Client: Here is the target, an acylphosphatase-like domain-containing protein from Bacteroidota: MTTCSMITFHRATYDDGFGFACMQAAYKLGICGRMDYSPFQGVTILAEGEEDNLSAFIDWIIQHAGYINHFSNQQLNRQPFNYKEFDIYRHTA

And here is the starting nanobody: QVQLQESGGGLVQAGGSLRLSCAVSGITVSSKRSYWYRQAPGKQRELVAIILRDGSTKYADSAKGRFTISRDNTKNTVYLQMDNLKPEDTAVYYCNAEYVRDDYWGQGTQVTVSS

Structure prediction before any mutation:
């Protein structure tokens, strides 16, 4: 059963390869979705996949995000978005 | 059905220690990410500590070095050991054990730290 989560957090460092590593973790776990990154709003990830794999992906994020002061994970009560891959969108403003 | 029951709160002087307990039924805590949150009056609930499915732990900056999250799989219980308590730690403390489809909340336990 596919479930959906919105995960948000801030990072102190934005140019350390976290986005690529997160994409690789998503690929390995069969997680599709998107990461939206903004200097002012931090990171927002919309993620969907099989329940256990999504939980493992969230654990991976917590382990690699740095610190958890602004971390949030919210299960979305909706039909899957049906993303076909995991993409990164960077917002400069 | 999943149920969470926090206990172990109370009044303590600054510099003191408390251990909070979160008794869990309906799921096993060893297979679930678990959290401690707190909420002071007039403030938003904030994350304090996380224990991951594999047992590794993460802490908010305000808790690092003073608080320790742990779990006892034989008692199906999650703990928060709080040392060197400060008045700003005064809040209602809530545990949560994430199940993939639902967030699980307890009733909370009050911690009051006097100066």
């Amino acid at each position: 059963m596919t479930t959906c989560s919105m995960i948000t957090f801030h990072r102190a460092t934005y140019d350390d390869g976290f986005g690529f590593a997160c994409m690789q973790a998503a690929y390995k776990l069969g997680i599709c979705g998107r990461m939206d990154y903004s200097p002012f709003q931090g990171v927002t990830i919309l993620a969907e996949g099989e329940e256990d794999n999504l939980s493992a992906f969230i654990d991976w994020i917590i382990q690699h995000a740095g610190y958890i002061n602004h971390f949030s994970n919210q299960q979305l009560n909706r039909q899957p978005f049906n993303y076909k891959e995991f993409d990164i969108y960077r917002h400069t403003a | 059905q999943v149920q969470l029951q926090e206990s172990g709160g109370g009044l303590v002087q600054a510099g003191g220690s408390l251990r909070l307990s979160c008794a869990v039924s309906g799921i096993t805590v060893s297979s679930k990410r678990s959290y401690w949150y707190r909420q002071a009056p007039g403030k938003q609930r904030e994350l304090v500590a996380i224990i991951l499915r594999d047992g590794s732990t993460k802490y908010a900056d305000s808790a690092k070095g003073r608080f320790t999250i742990s779990r006892d799989n034989t008692k199906n219980t999650v703990y928060l050991q709080m040392d060197n308590l400060k008045p700003e730690d005064t809040a209602v403390y809530y545990c949560n054990a994430e199940y993939v489809r639902d967030d699980y909340w307890g009733q909370g336990t009050q911690v009051t730290v006097s100066s």

Where does it sit?

Consultant: Against a target helix and the following loop. Binder Arg33 forms a salt bridge with target Asp59, while binder Leu47, Ile50 and Leu52 cover a hydrophobic patch formed by target Ile62, Ile68 and Phe71. Every structure and binding effect here is computed, not measured. Numbering is sequential along each chain rather than by an antibody scheme, and residues are the binder's unless called the target's.

Client: What do Thr57Pro, Lys58His and Tyr59Phe do in CDR2?

Consultant: This mutant is predicted to bind better and becomes the parent. His58 still lies against target Ile62 and Gln63, but lacks lysine's contact with target Ile68 and hydrogen bond to the target backbone. Positions 57 and 59 hardly engage, so the contacts don't explain the gain.

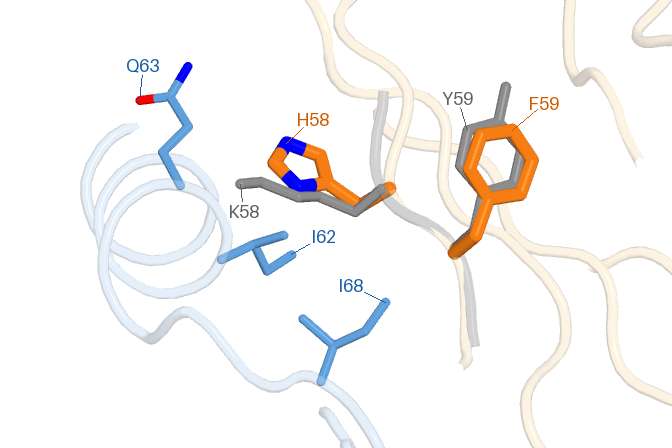
Lys58His and Tyr59Phe near target Ile62, Gln63 and Ile68, with old side chains gray, new ones orange and target residues blue. Only one of the repeated predictions is pictured each time, with dashes for its possible hydrogen bonds; the description keeps to bonds found in a majority of the models.

Client: What about Lys32Tyr, Phe59Tyr and Tyr99Arg?

Consultant: Predicted binding is about the same, so the parent stays. Tyr99 rests on target Glu51, which arginine only grazes, and position 32 stays out of contact. Arg53 gains a salt bridge to target Asp59 but loses backbone hydrogen bonds, so gains and losses may cancel.

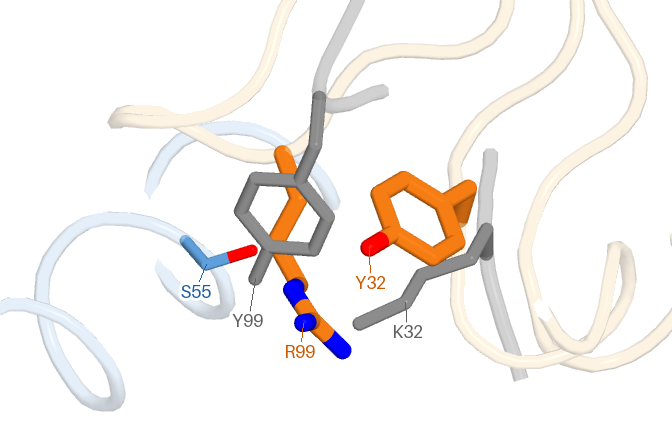
Tyr99Arg and Lys32Tyr with target Ser55, the parent overlaid on the new pose.

Client: And Tyr35Thr, Leu52Asp and Tyr99Phe?

Consultant: The calculation strongly disfavors them and finds no reliable pose. Leu52 normally sits against target Asp59, Ile62 and Gln63. Aspartate could lose that packing and repel the target's acid, though the other changes may contribute.

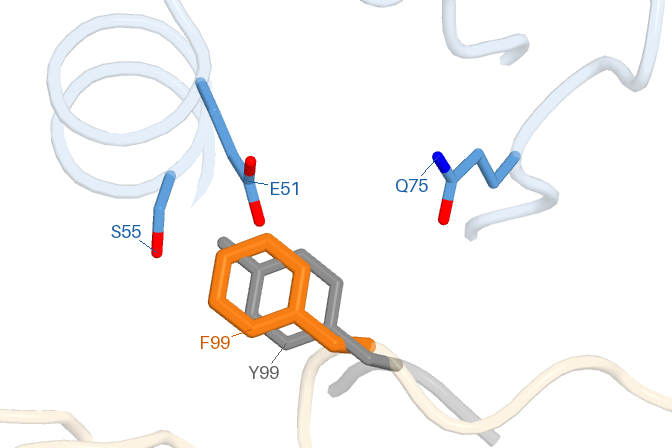
Tyr99Phe near target Glu51, Ser55 and Gln75, overlaid on the parent's pose.

Client: How do His58Lys, Glu98Gln and Tyr99Arg fare?

Consultant: The mutant is a far poorer predicted binder. Arg99 gains salt bridges to target Glu51 and Asp52, but position 98 loses its hydrogen bond to target Ser55, and Arg53 rearranges its contacts. New charge pairs don't guarantee improvement, and no single cause is isolated.

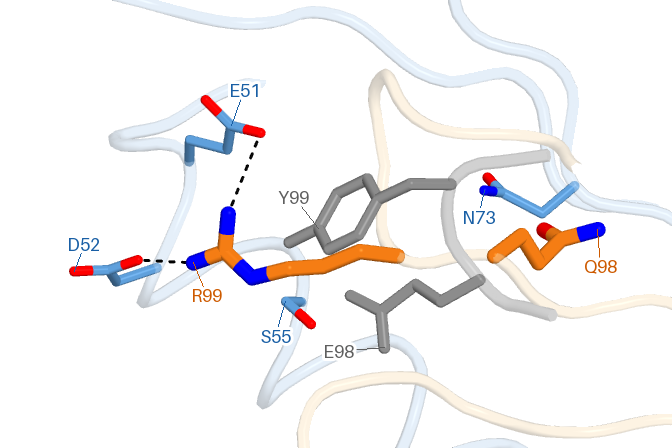
Tyr99Arg and Glu98Gln near target Glu51, Asp52, Ser55 and Asn73, the parent overlaid on the new pose.

Client: Asp54Asn with Tyr99Ile?

Consultant: That pair is predicted to bind worse. Asn54 loses aspartate's hydrogen bond to target Gln63, and Ile99 loses tyrosine's packing against target Glu51. Either loss could matter.

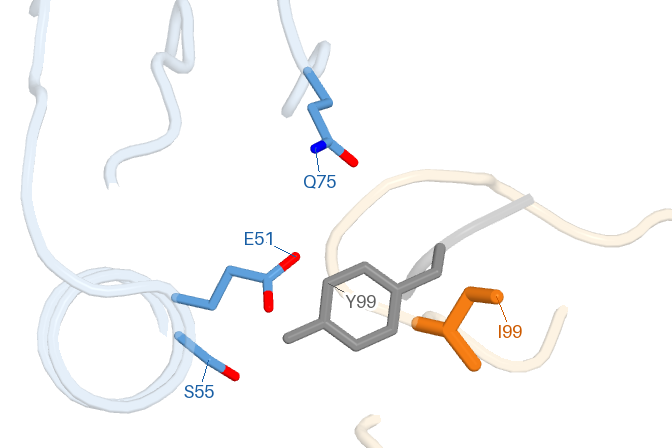
Tyr99Ile near target Glu51, Ser55 and Gln75.

Client: What about Arg53Pro, Phe59Tyr and Tyr99Arg?

Consultant: The calculation favors this mutant, and it becomes the parent. Pro53 gives up hydrogen bonds to target Asp52 and Asp59, while Tyr59 remains peripheral. In CDR3, Arg99 forms a salt bridge with target Asp52, and Val100 meets target Glu51. The same changes at 59 and 99 bring no gain alongside Lys32Tyr, so proline may help, perhaps by leaving target Asp52 to Arg99.

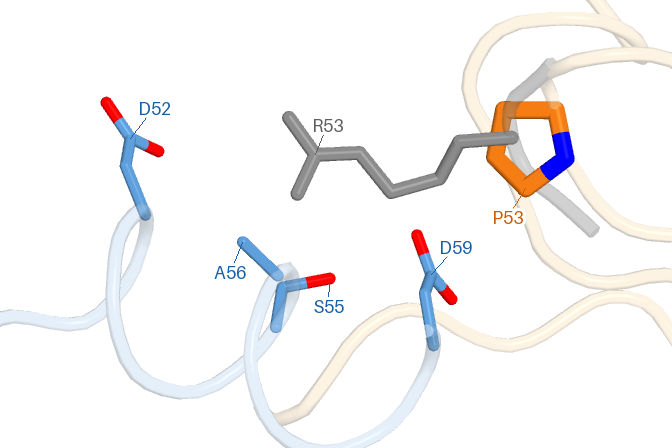
Arg53Pro near target Asp52, Ser55 and Asp59.

Client: Ile50Arg, Asp54Trp and Val100Tyr?

Consultant: Predicted binding is far worse, with no dependable pose. Ile50 touches target Ile62 and Ile68, an unwelcoming place for a charge. The bulky rings could also disrupt Asp54's hydrogen bond to target Gln63 and Val100's fit against target Thr3 and Leu54.

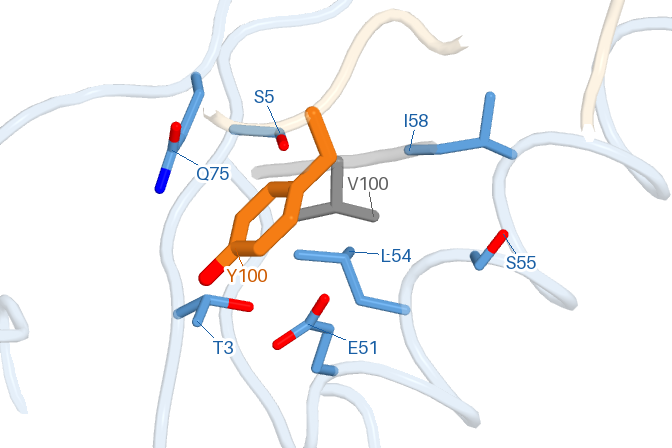
Val100Tyr near target Thr3, Glu51, Leu54 and Ser55, overlaid on the parent's pose.

Client: And Ile50Thr, Ser56Arg and Arg99Thr?

Consultant: These are heavily disfavored, and the binder's placement becomes uncertain. Threonine offers less hydrophobic surface at 50 and cannot replace Arg99's salt bridge to target Asp52. Ser56 has little contact to lose.

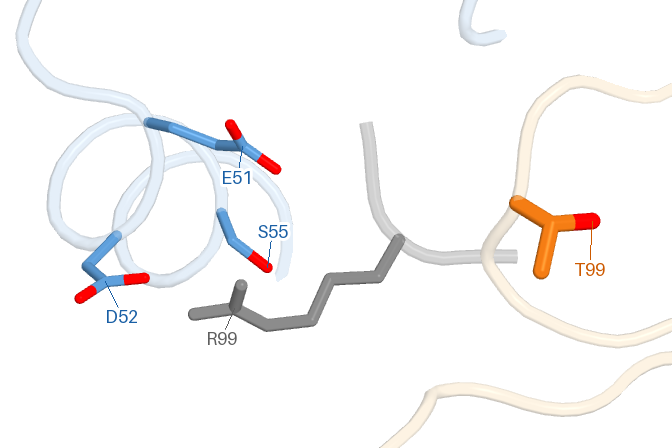
Arg99Thr near target Glu51, Asp52 and Ser55, overlaid on the parent's pose.

Client: What happens with Ile50Phe and Arg99Leu?

Consultant: They give a much poorer predicted binder, without a trustworthy pose. Phenylalanine is hydrophobic but may fit badly against target Ile62 and Ile68, while leucine removes the charge facing target Asp52.

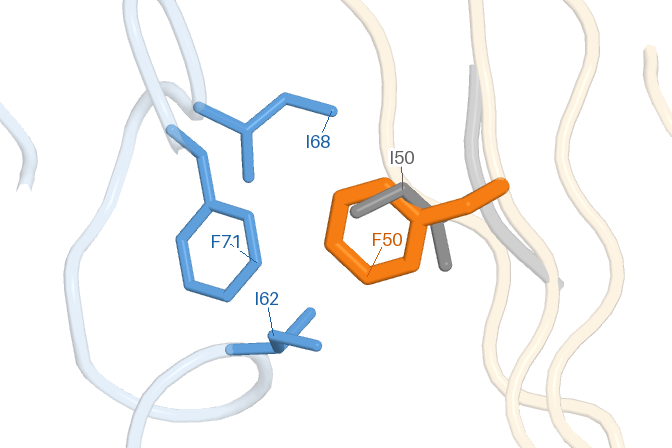
Ile50Phe near target Ile62, Ile68 and Phe71, overlaid on the parent's pose.

Client: Tyr59Leu with Asp103Asn?

Consultant: This mutant is a better predicted binder and becomes the parent. Leu59, like tyrosine, only brushes target Ile68, and position 103 has no lasting contact either way. The contacts offer no explanation, though removing a negative charge might suit this acidic site.

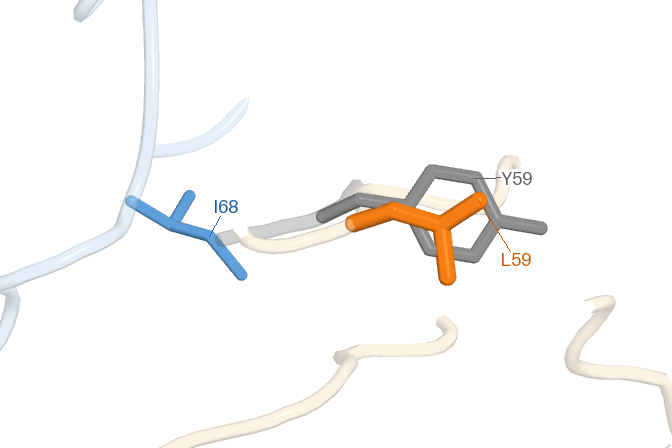
Tyr59Leu beside target Ile68.

Client: How about Tyr35Arg, Glu98Tyr and Arg99Lys?

Consultant: The mutant is predicted to bind far worse and cannot be placed reliably. It loses the Tyr35 ring that lies against target Phe71 and adds bulk near target Asn73. Lysine keeps its charge but may not reproduce Arg99's bridges to target Glu51 and Asp52.

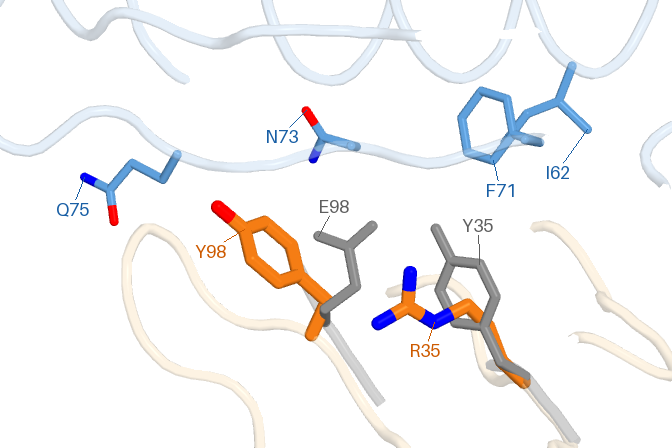
Tyr35Arg and Glu98Tyr near target Phe71 and Asn73, overlaid on the parent's pose.

Client: His58Tyr, Arg99Tyr and Val100Thr?

Consultant: The calculation strongly disfavors them. Tyr58 keeps histidine's contacts, but Tyr99 loses the salt bridges and disengages. Thr100 hydrogen-bonds to target Glu51 while losing valine's packing against target Thr3, Leu54 and Ser55. Arg101 and Asp54 also lose contacts. A loosened CDR3 is a plausible cause.

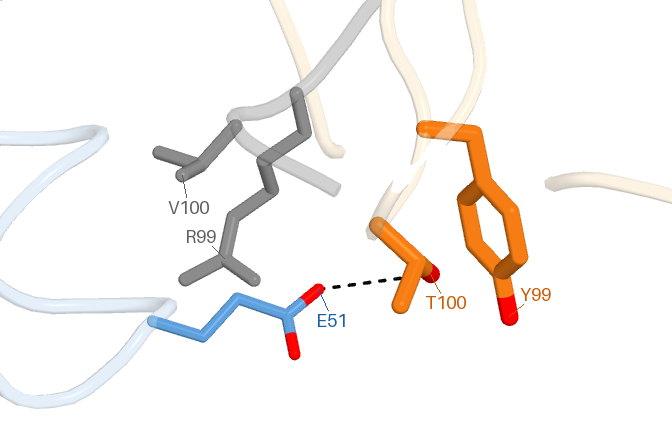
Val100Thr and Arg99Tyr near target Glu51, the parent overlaid on the new pose.

Client: And Arg33Asp, Ser56Asp and Arg101Phe?

Consultant: This is a far poorer predicted binder, with no clear pose. Reversing the charge at 33 probably turns attraction to target Asp59 into repulsion. Phenylalanine may also disturb Arg101's contacts with target Met1, Thr3, Glu51 and Gln75.

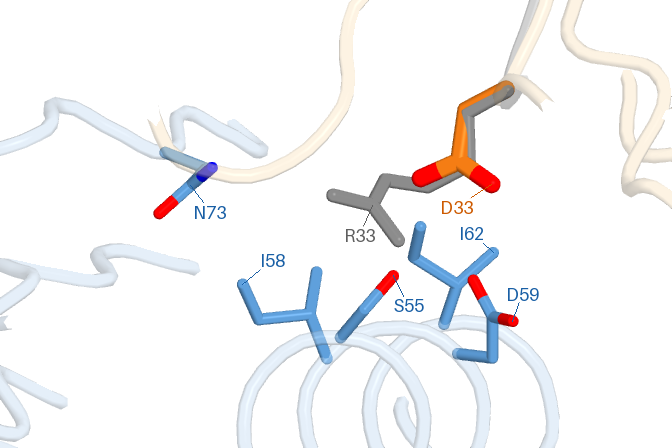
Arg33Asp near target Ser55, Ile58 and Asp59, overlaid on the parent's pose.

Client: What do Ser34Thr, His58Lys and Arg99Tyr do?

Consultant: They make predicted binding worse. Tyr99 hydrogen-bonds to target Asp52, perhaps a weak substitute for salt bridges. Lys58 keeps only target Ile62, Asp54 loses its bond to target Gln63, and position 34 stays out of contact.

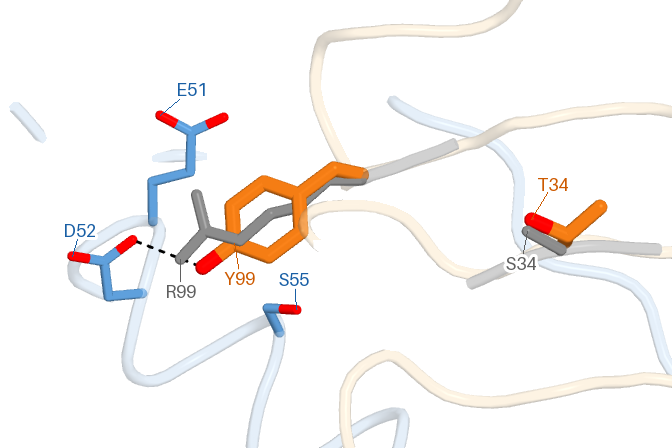
Arg99Tyr and Ser34Thr with target Glu51, Asp52 and Ser55.

Client: Arg33Met, Pro53Thr and Arg99Lys?

Consultant: The combination is strongly disfavored, leaving the pose unresolved. Methionine might still lean on target Ile58, but cannot replace arginine's bonds to target Ser55 and Asp59. Pro53 has little contact to lose, while the shorter Lys99 may add to the cost.

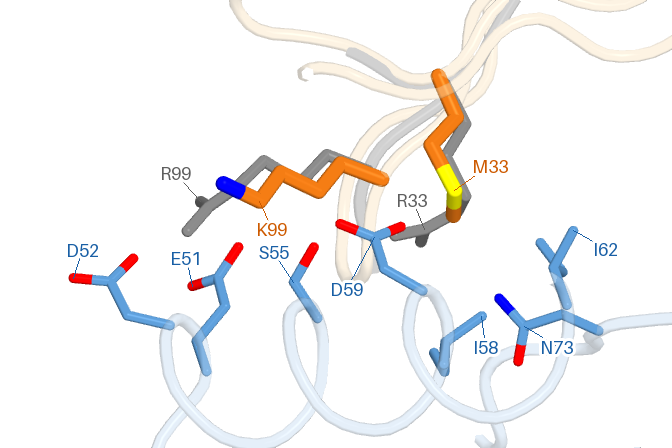
Arg33Met and Arg99Lys near target Glu51, Asp52, Ser55 and Asp59, overlaid on the parent's pose.

Client: What about Tyr35Lys, Asp54Asn and Arg101Lys?

Consultant: The mutant is predicted to bind much worse, with no convincing placement. Lys35 replaces the ring beside target Phe71 with a charge. The milder substitutions could also weaken Asp54's hydrogen bond and Arg101's packing.

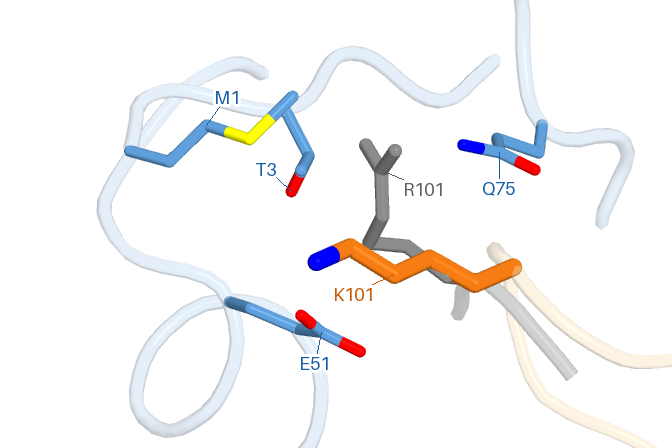
Arg101Lys near target Met1, Thr3, Glu51 and Gln75, overlaid on the parent's pose.

Client: Arg33Tyr, His58Tyr and Val100Ser?

Consultant: A far poorer predicted binder results, its pose uncertain. Tyr33 cannot form the salt bridge to target Asp59, and serine offers target Leu54 less hydrophobic surface than valine. Tyr58's share is unclear.

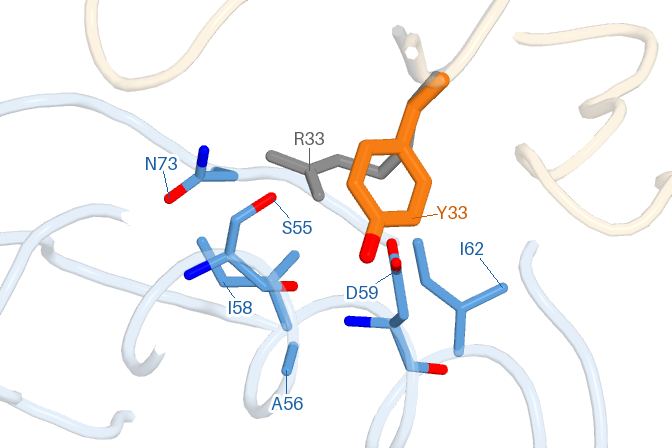
Arg33Tyr near target Ser55, Ile58 and Asp59, overlaid on the parent's pose.

Client: And Ile50Leu with Leu52Asp?

Consultant: The calculation heavily disfavors the pair and yields no reliable pose. Both parent residues press against target Ile62. An acid beside target Asp59 is again suspect, but leucine's different branching at 50 could also matter.

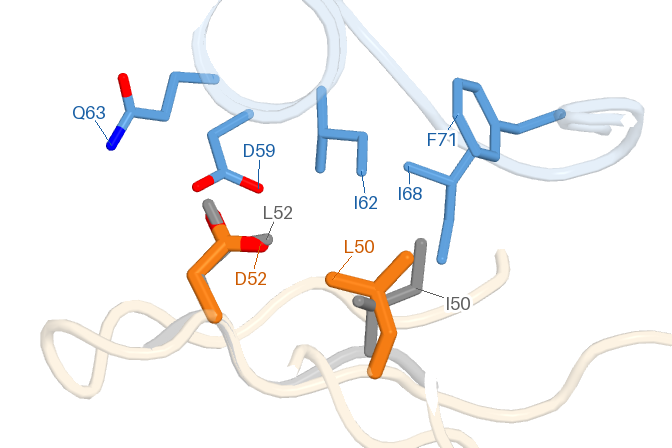
Ile50Leu and Leu52Asp near target Asp59, Ile62 and Ile68, overlaid on the parent's pose.

Client: How do Arg33Leu, Leu52Met and Glu98Ile fare?

Consultant: Predicted binding is far worse, without a settled pose. Losing Arg33's bonds to target Ser55 and Asp59 is a likely cause. Met52 may also alter packing against target Ile62, whereas Glu98 only skims target Asn73.

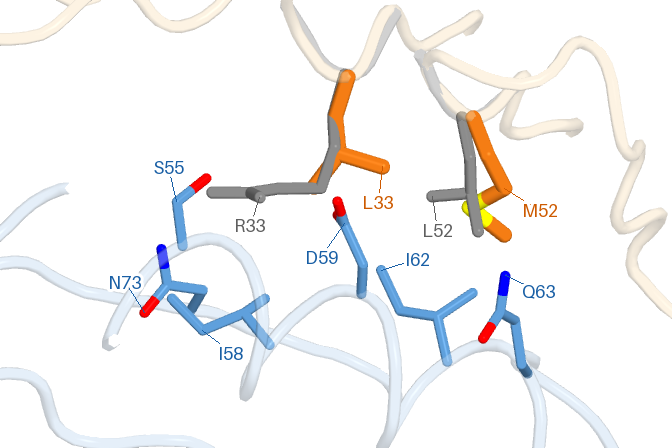
Arg33Leu and Leu52Met near target Ser55, Asp59 and Ile62, overlaid on the parent's pose.

Client: Which design is best overall?

Consultant: The one carrying Arg53Pro, Thr57Pro, Lys58His, Tyr59Leu, Tyr99Arg and Asp103Asn. It is predicted to bind far better than the start, with a confidently modelled interface. Its sequence is: QVQLQESGGGLVQAGGSLRLSCAVSGITVSSKRSYWYRQAPGKQRELVAIILPDGSPHLADSAKGRFTISRDNTKNTVYLQMDNLKPEDTAVYYCNAERVRDNYWGQGTQVTVSS

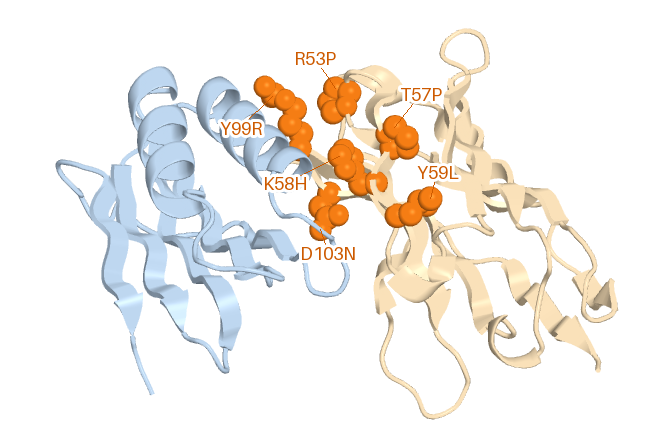
The final complex, with the target pale blue, the binder pale orange and side chains that differ from the start as orange spheres.

Client: So what does this target want from a binder?

Consultant: The predictions favor arginines facing its acidic helix: Arg33 for target Asp59, and Arg99 for target Glu51 and Asp52. They favor aliphatic Leu47, Ile50 and Leu52 over target Ile62 and Ile68, aromatic Tyr35 against target Phe71, and compact Val100 against target Leu54, with the long Arg101 packed alongside. His58 adds packing, while Asp54 and Asp61 hydrogen-bond to target Gln63 and Asn69, respectively.

The changes come in groups, so individual roles are inferred, and those of Leu47 and Asp61 rest on contacts alone. Within those limits, the predictions argue against replacing Arg33 or Arg99, putting charges at 35, 50 or 52, or making 50 or 100 bulkier or more polar.